Client: A cysteine sits in a helix of my target, a VRR-NUC domain-containing protein, and my helical minibinder lies across it.

Target sequence: MTPEKKVKQKVKKILKELSCYYCTPATGGYGFSGVPDFIVSYRGKFIGIECKANGNKPTALQEKNLNDIKNSLGQSLVVDETNVDMLECLILSSESNI

Starting binder: HLSPPELEVIAKKNGLGILFDRIFNSWEEVQALKKKAAELGDDGKDMMKKLNGMEKDVFGQFRAAKAERTKVLARQAEVEAAKAQ

The predicted pose of the binder on its target:
């Protein structure tokens, strides 16, 4: 199992514990490129999560998608081994509702 | 139109959101300082030890906040069940 897949599995476990909606977009060559690994709805907040490992950064196209989400008033997250353990805390901060 | 118990639950949930935001910000500050301490090598060793302790405290705060959230969600379920009667 690749390090990035391990990060994705941790994210999936967290999302299941939060009772949120999520999906993992498929890119069988017909969809948009560079979409986040997880699309999430939590308490009405649209959240895009890009998973990375081993110090890798989002590609330019992945960054464009994350920025488009942020500019549309969604939340954009880059999650890796260094911050995945606090992902739940970050998502739960949305319970204050802005 | 919300009843007093419903308003109490909403207020507690808003307070929890603010608390989680503060906990996460504290964690980010600790991570930034740990990066700087690591750059100092042996000169940052004592600071790193203190920062590791602070990080443990942040995770402790998170666990306590999650326990309180569980209590609030249980109370919410009670309020909703009473309303459905």

Consultant: That is target Cys89, flanked by Met86, Leu90 and Leu92. The binder's first helix presents Phe20, Ile23, Phe24 and Trp27; its second presents Phe59, Phe62, Lys66 and Arg69. All structures and outcomes here are computed, not measured. Each step changes the baseline, the best binder so far.

Client: Does changing lysine 13 to glutamate and arginine 69 to lysine help or hurt?

Consultant: Neither, by prediction, so the baseline stays. Position 13 stops placing a positive charge near target Arg43. Lys69 keeps the salt bridge to target Glu95 but loses the hydrogen bond to Tyr42. The effects may cancel, or both be small.

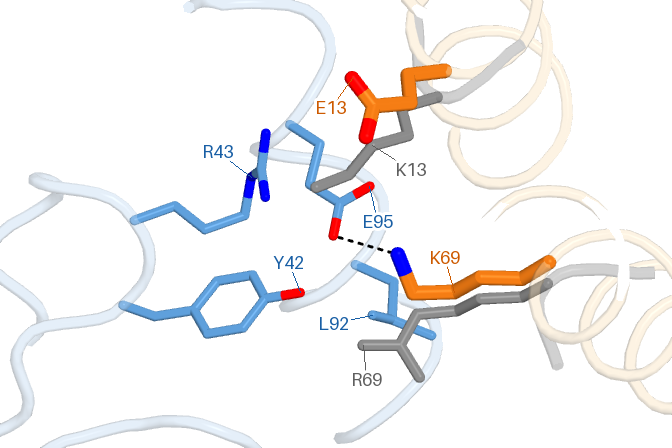
Lysine 13 to glutamate and arginine 69 to lysine near target Tyr42, Arg43 and Glu95, with old side chains gray, new ones orange and target residues blue. Each close-up shows one of several predicted models, with close polar atoms joined by dashes; only those that persist from model to model count as bonds in the text.

Client: What would you anticipate from phenylalanine 20 to leucine, isoleucine 23 to leucine and phenylalanine 62 to tryptophan?

Consultant: A large predicted decline, with no reliable binding arrangement. All three original side chains meet target Cys89, so shape may matter as much as hydrophobicity.

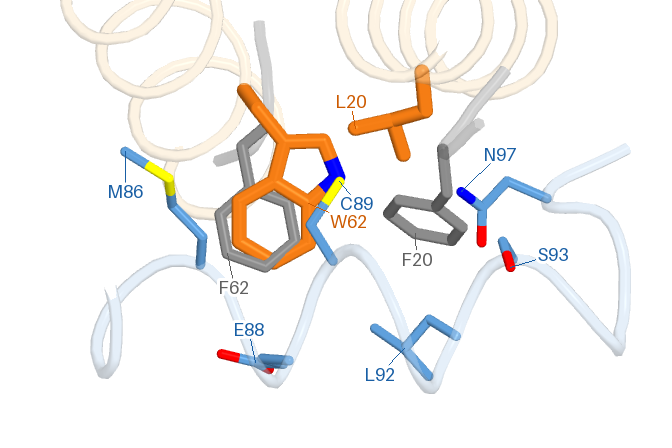
Phenylalanine 20 to leucine and phenylalanine 62 to tryptophan around target Cys89 and Leu92.

Client: Your verdict on asparagine 14 to alanine with tryptophan 27 to glutamate?

Consultant: A major hindrance in the model, which cannot place the binder confidently. Asn14 only grazes the target, whereas Trp27 covers its Thr82, Asn83 and Met86, a surface that a charged glutamate probably suits poorly.

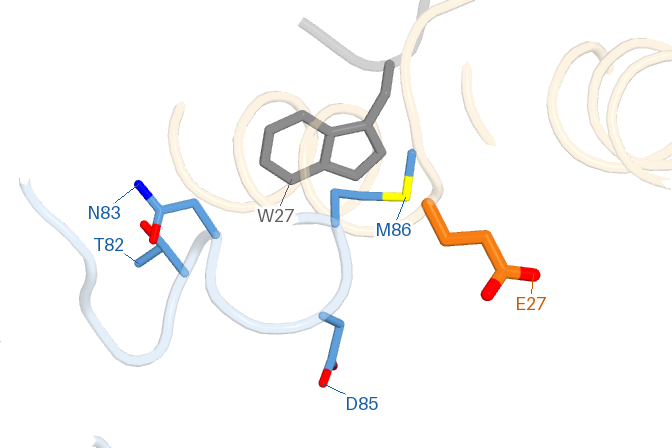
Tryptophan 27 to glutamate, overlaid on the baseline pose near target Asn83 and Met86.

Client: I might order aspartate 21 to serine, isoleucine 23 to methionine and phenylalanine 62 to tyrosine. Better or worse?

Consultant: Much worse, computationally. Ser21, like the aspartate, skims target Ser93. Tyr62 gains a hydrogen bond to target Glu88, but Met23 only brushes Cys89, and binder Arg69 loses its salt bridge. The fit seems to loosen.

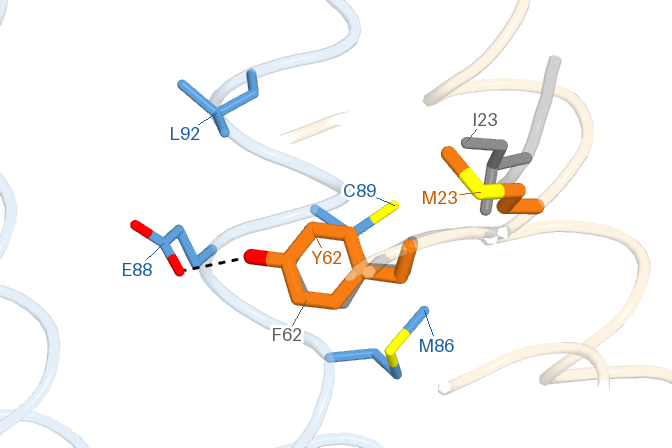
Isoleucine 23 to methionine and phenylalanine 62 to tyrosine beside target Glu88 and Cys89.

Client: Do phenylalanine 20 to tryptophan, isoleucine 23 to tyrosine and phenylalanine 24 to tyrosine sacrifice binding strength?

Consultant: Yes, predicted strength falls sharply, and the pose is uncertain. Enlarging all three may crowd target Cys89 and bring hydroxyls against the nonpolar Met86 and Leu90.

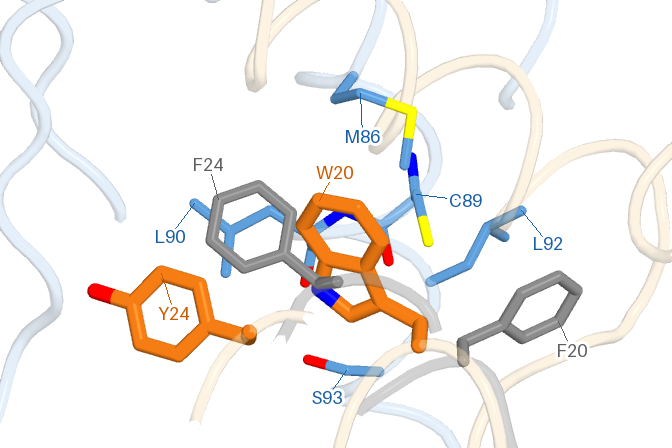
Phenylalanine 20 to tryptophan and phenylalanine 24 to tyrosine, overlaid on the baseline pose around target Cys89.

Client: Do asparagine 14 to leucine, tryptophan 27 to serine and lysine 66 to asparagine help or hurt?

Consultant: They hurt badly in the prediction, leaving no dependable pose. Serine is probably too small to cover target Met86, and neutral Asn66 cannot keep the salt bridge to target Glu88.

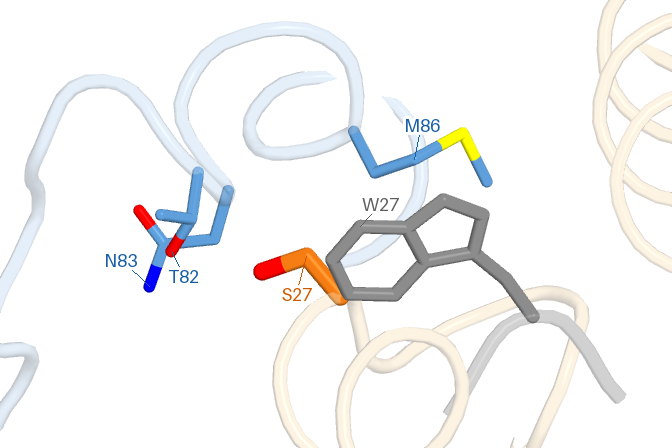
Tryptophan 27 to serine, overlaid on the baseline pose by target Thr82, Asn83 and Met86.

Client: What do you expect from asparagine 14 to serine with phenylalanine 20 to tyrosine?

Consultant: A steep computed decline. Tyr20 still rests on target Cys89, Leu92 and Ser93, and Ser14 stays peripheral. Binder Arg69 moves near the like-charged target Arg43 while Lys13 moves away, so the contacts offer no clear explanation.

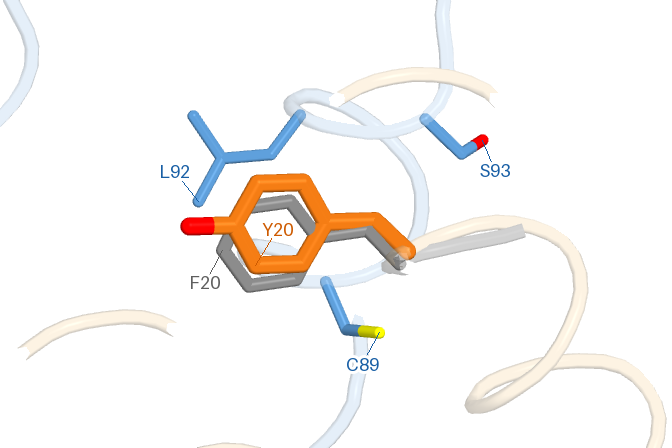
Phenylalanine 20 to tyrosine against target Cys89, Leu92 and Ser93.

Client: Is isoleucine 23 to lysine with arginine 69 to lysine a help, a hindrance or neither?

Consultant: A severe predicted hindrance, with no settled placement. Lys69 appeared tolerable earlier, so suspicion falls on Lys23, which would put a charge where isoleucine lies against target Cys89.

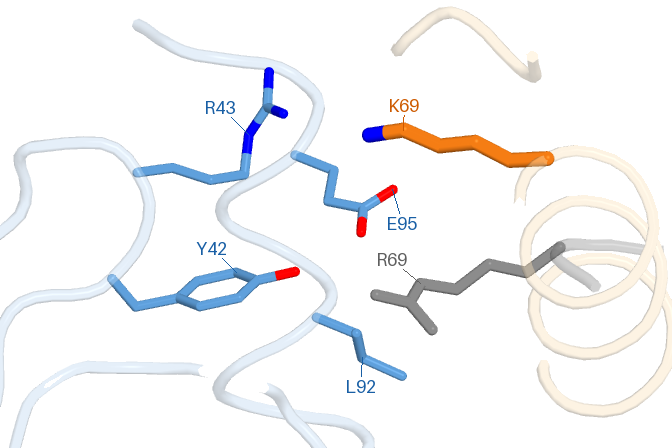
Arginine 69 to lysine, overlaid on the baseline pose near target Tyr42 and Glu95.

Client: Would phenylalanine 20 to valine with arginine 69 to lysine bind better or worse?

Consultant: Far worse, the model suggests, and it finds no convincing pose. Valine is the likelier cause, being short for spanning target Cys89, Leu92 and Ser93 as the ring does.

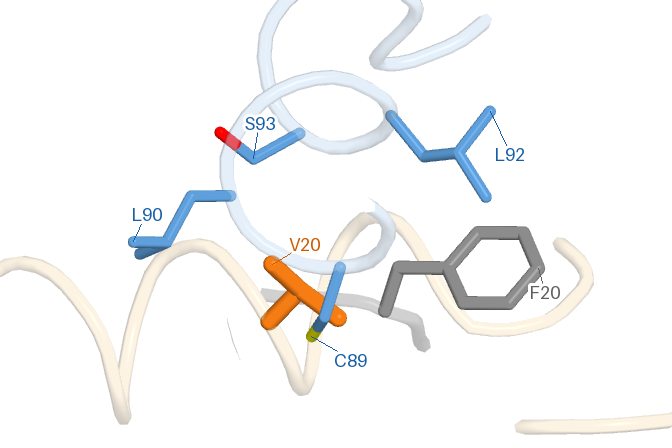
Phenylalanine 20 to valine beside target Cys89, Leu92 and Ser93.

Client: Do glycine 17 to serine and valine 58 to proline cost any strength?

Consultant: Yes, a great deal by prediction, and the arrangement is unresolved. Gly17 hardly reaches the target around Ser93, and Val58 only grazes its Met86. Proline lacks the backbone hydrogen a helix needs, so it may distort the binder's second helix.

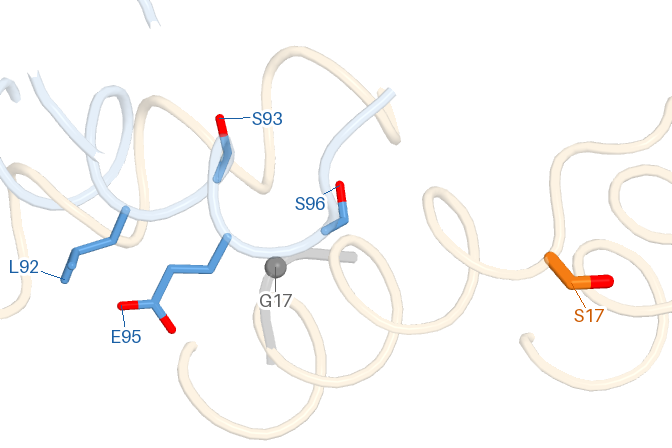
Glycine 17 to serine, overlaid on the baseline pose near target Ser93 and Glu95.

Client: Does phenylalanine 24 to tryptophan with lysine 66 to methionine help or hurt?

Consultant: It is predicted to hurt greatly, without a trustworthy pose. Tryptophan may not fit among target Met86, Cys89 and Leu90, and methionine cannot pair with the charge of Glu88. Either could be responsible.

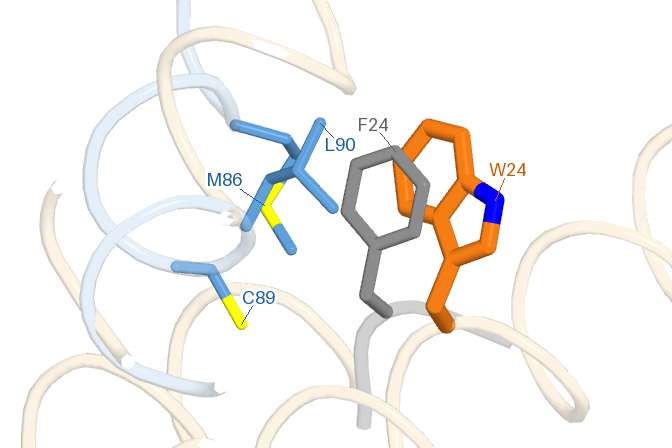
Phenylalanine 24 to tryptophan, overlaid on the baseline pose among target Met86, Cys89 and Leu90.

Client: What would you anticipate from glycine 17 to arginine with tryptophan 27 to tyrosine?

Consultant: A predicted improvement, and both enter the baseline. Arg17 lies along target Ser93, Ser94 and Glu95, which glycine had no side chain to cover. Tyr27 keeps a ring on target Asn83 and Met86, while binder Gln31 takes over Thr82. Broader coverage plausibly helps, though the credit cannot be divided.

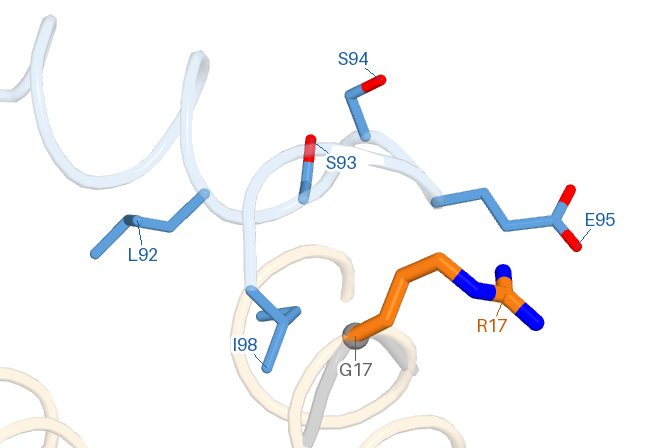
Glycine 17 to arginine along target Ser93, Ser94 and Glu95, with the old binder overlaid on the new pose.

Client: Your verdict on arginine 17 to lysine, glutamine 31 to arginine and phenylalanine 62 to isoleucine?

Consultant: A large computed hindrance, with no clear docking position. Phe62 now spans target Met86, Glu88, Cys89 and Leu92, which isoleucine probably cannot do. The changes facing target Ser93 and Thr82 may also contribute.

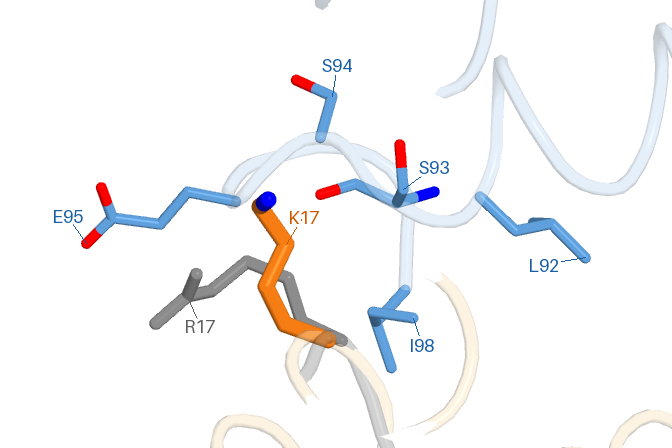
Arginine 17 to lysine, overlaid on the baseline pose near target Ser93 and Glu95.

Client: Would an order with tyrosine 27 to histidine and glutamate 28 to tyrosine be better or worse?

Consultant: Worse; predicted binding drops. The smaller, more polar His27 keeps target Met86 but releases Asn83. Glu28 lightly touches Asn83, whereas Tyr28 finds no lasting contact, so this edge seems less well covered.

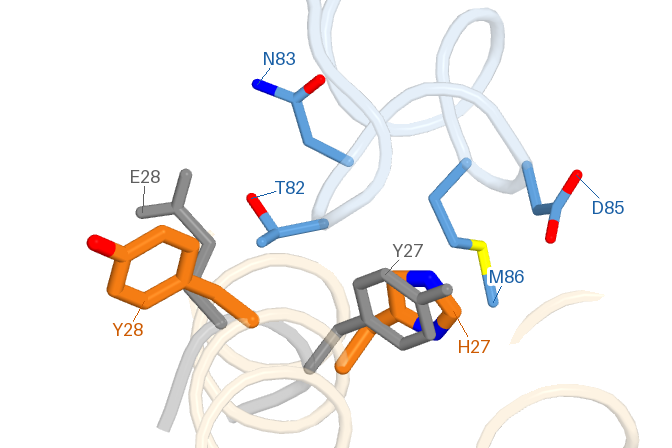
Tyrosine 27 to histidine and glutamate 28 to tyrosine near target Asn83 and Met86.

Client: Do arginine 17 to glutamine and leucine 73 to tyrosine sacrifice strength?

Consultant: Yes, modelled strength falls. Gln17 hydrogen-bonds to target Asn97 and the Ser93 backbone, and Tyr73 settles on target Arg43 and bonds to Glu95. But position 17 stops covering Ser94 and Glu95 and loses its charge, which may outweigh those gains.

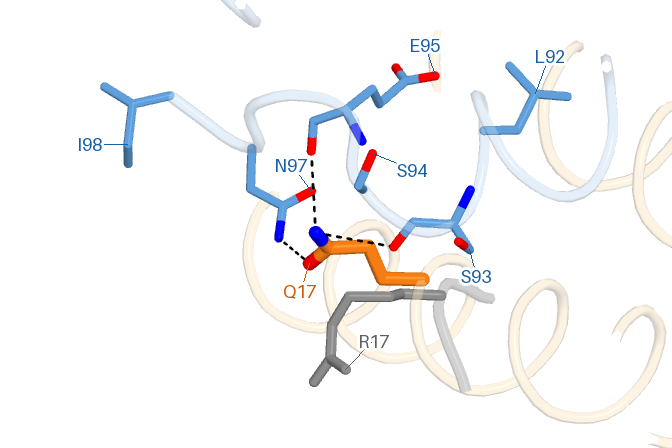
Arginine 17 to glutamine near target Ser93, Glu95 and Asn97.

Client: Do proline 4 to glutamate, valine 58 to isoleucine and glutamate 80 to arginine help or hurt?

Consultant: They help, by prediction, and join the baseline. Position 4 stays off the target, Ile58 still just grazes its Met86, and Arg80 newly brushes its Asn97 and Ile98. Binder Arg17 and Gln76 gain hydrogen bonds to the target backbone at Glu95 and Asn97, respectively, so the benefit may be indirect.

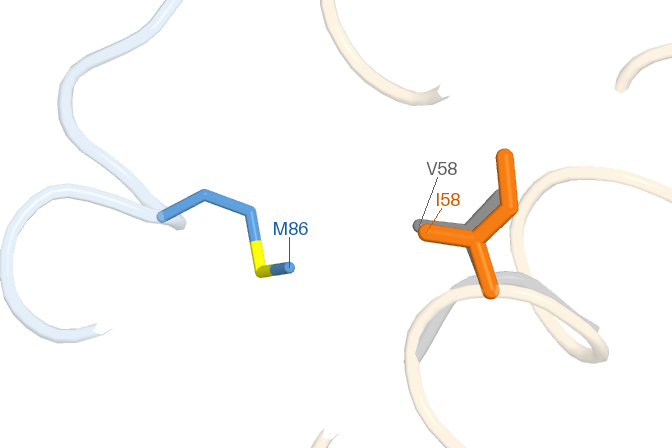
Valine 58 to isoleucine beside target Met86.

Client: What do you expect from arginine 17 to isoleucine, phenylalanine 20 to tyrosine and glutamine 76 to lysine?

Consultant: A large predicted decline. Tyr20 keeps the ring's contacts, but Ile17 cannot hydrogen-bond through its side chain, and Lys76 drifts off target Asn97. Binder Lys13 also loses its bond there, suggesting a weaker hold on the target's tail.

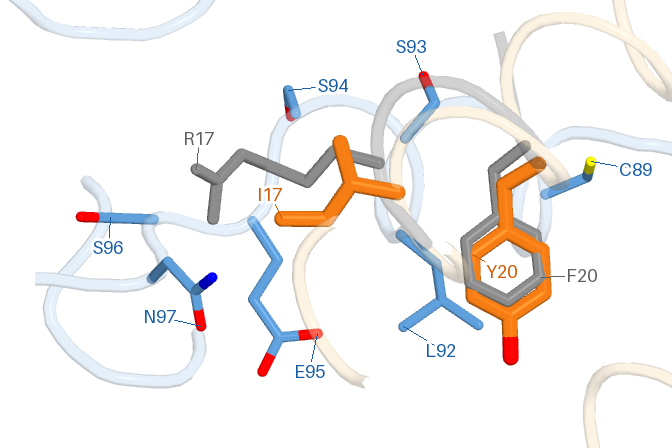
Arginine 17 to isoleucine and phenylalanine 20 to tyrosine near target Cys89, Ser93 and Glu95.

Client: Which design comes out best, and what does this target want?

Consultant: The one carrying Glu4, Arg17, Tyr27, Ile58 and Arg80, predicted to bind far better than the start, with a confidently modelled interface.

Its sequence: HLSEPELEVIAKKNGLRILFDRIFNSYEEVQALKKKAAELGDDGKDMMKKLNGMEKDIFGQFRAAKAERTKVLARQAEVRAAKAQ

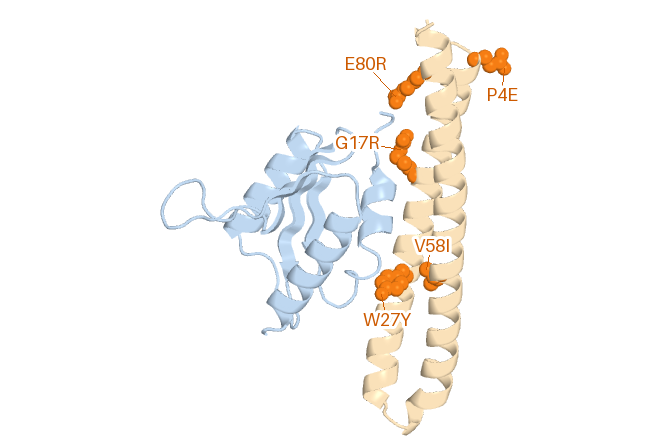
The final complex, with the target pale blue, the binder pale orange and changed side chains as orange spheres.

Consultant: The predictions favor a closely fitted nonpolar core of binder Phe20, Ile23, Phe24 and Phe62 over target Met86, Cys89, Leu90 and Leu92, with Phe59 and a large ring at 27 also on Met86. Around it, they favor positive side chains at binder 66 and 69 for target Glu88 and Glu95, and long hydrogen-bond donors, Lys13, Arg17 and Gln76, along the target's tail. They disfavor resizing the core or adding charge or hydroxyls to it, small or charged residues at 27, and proline within the second helix. Because the changes come in groups, each preference remains an inference.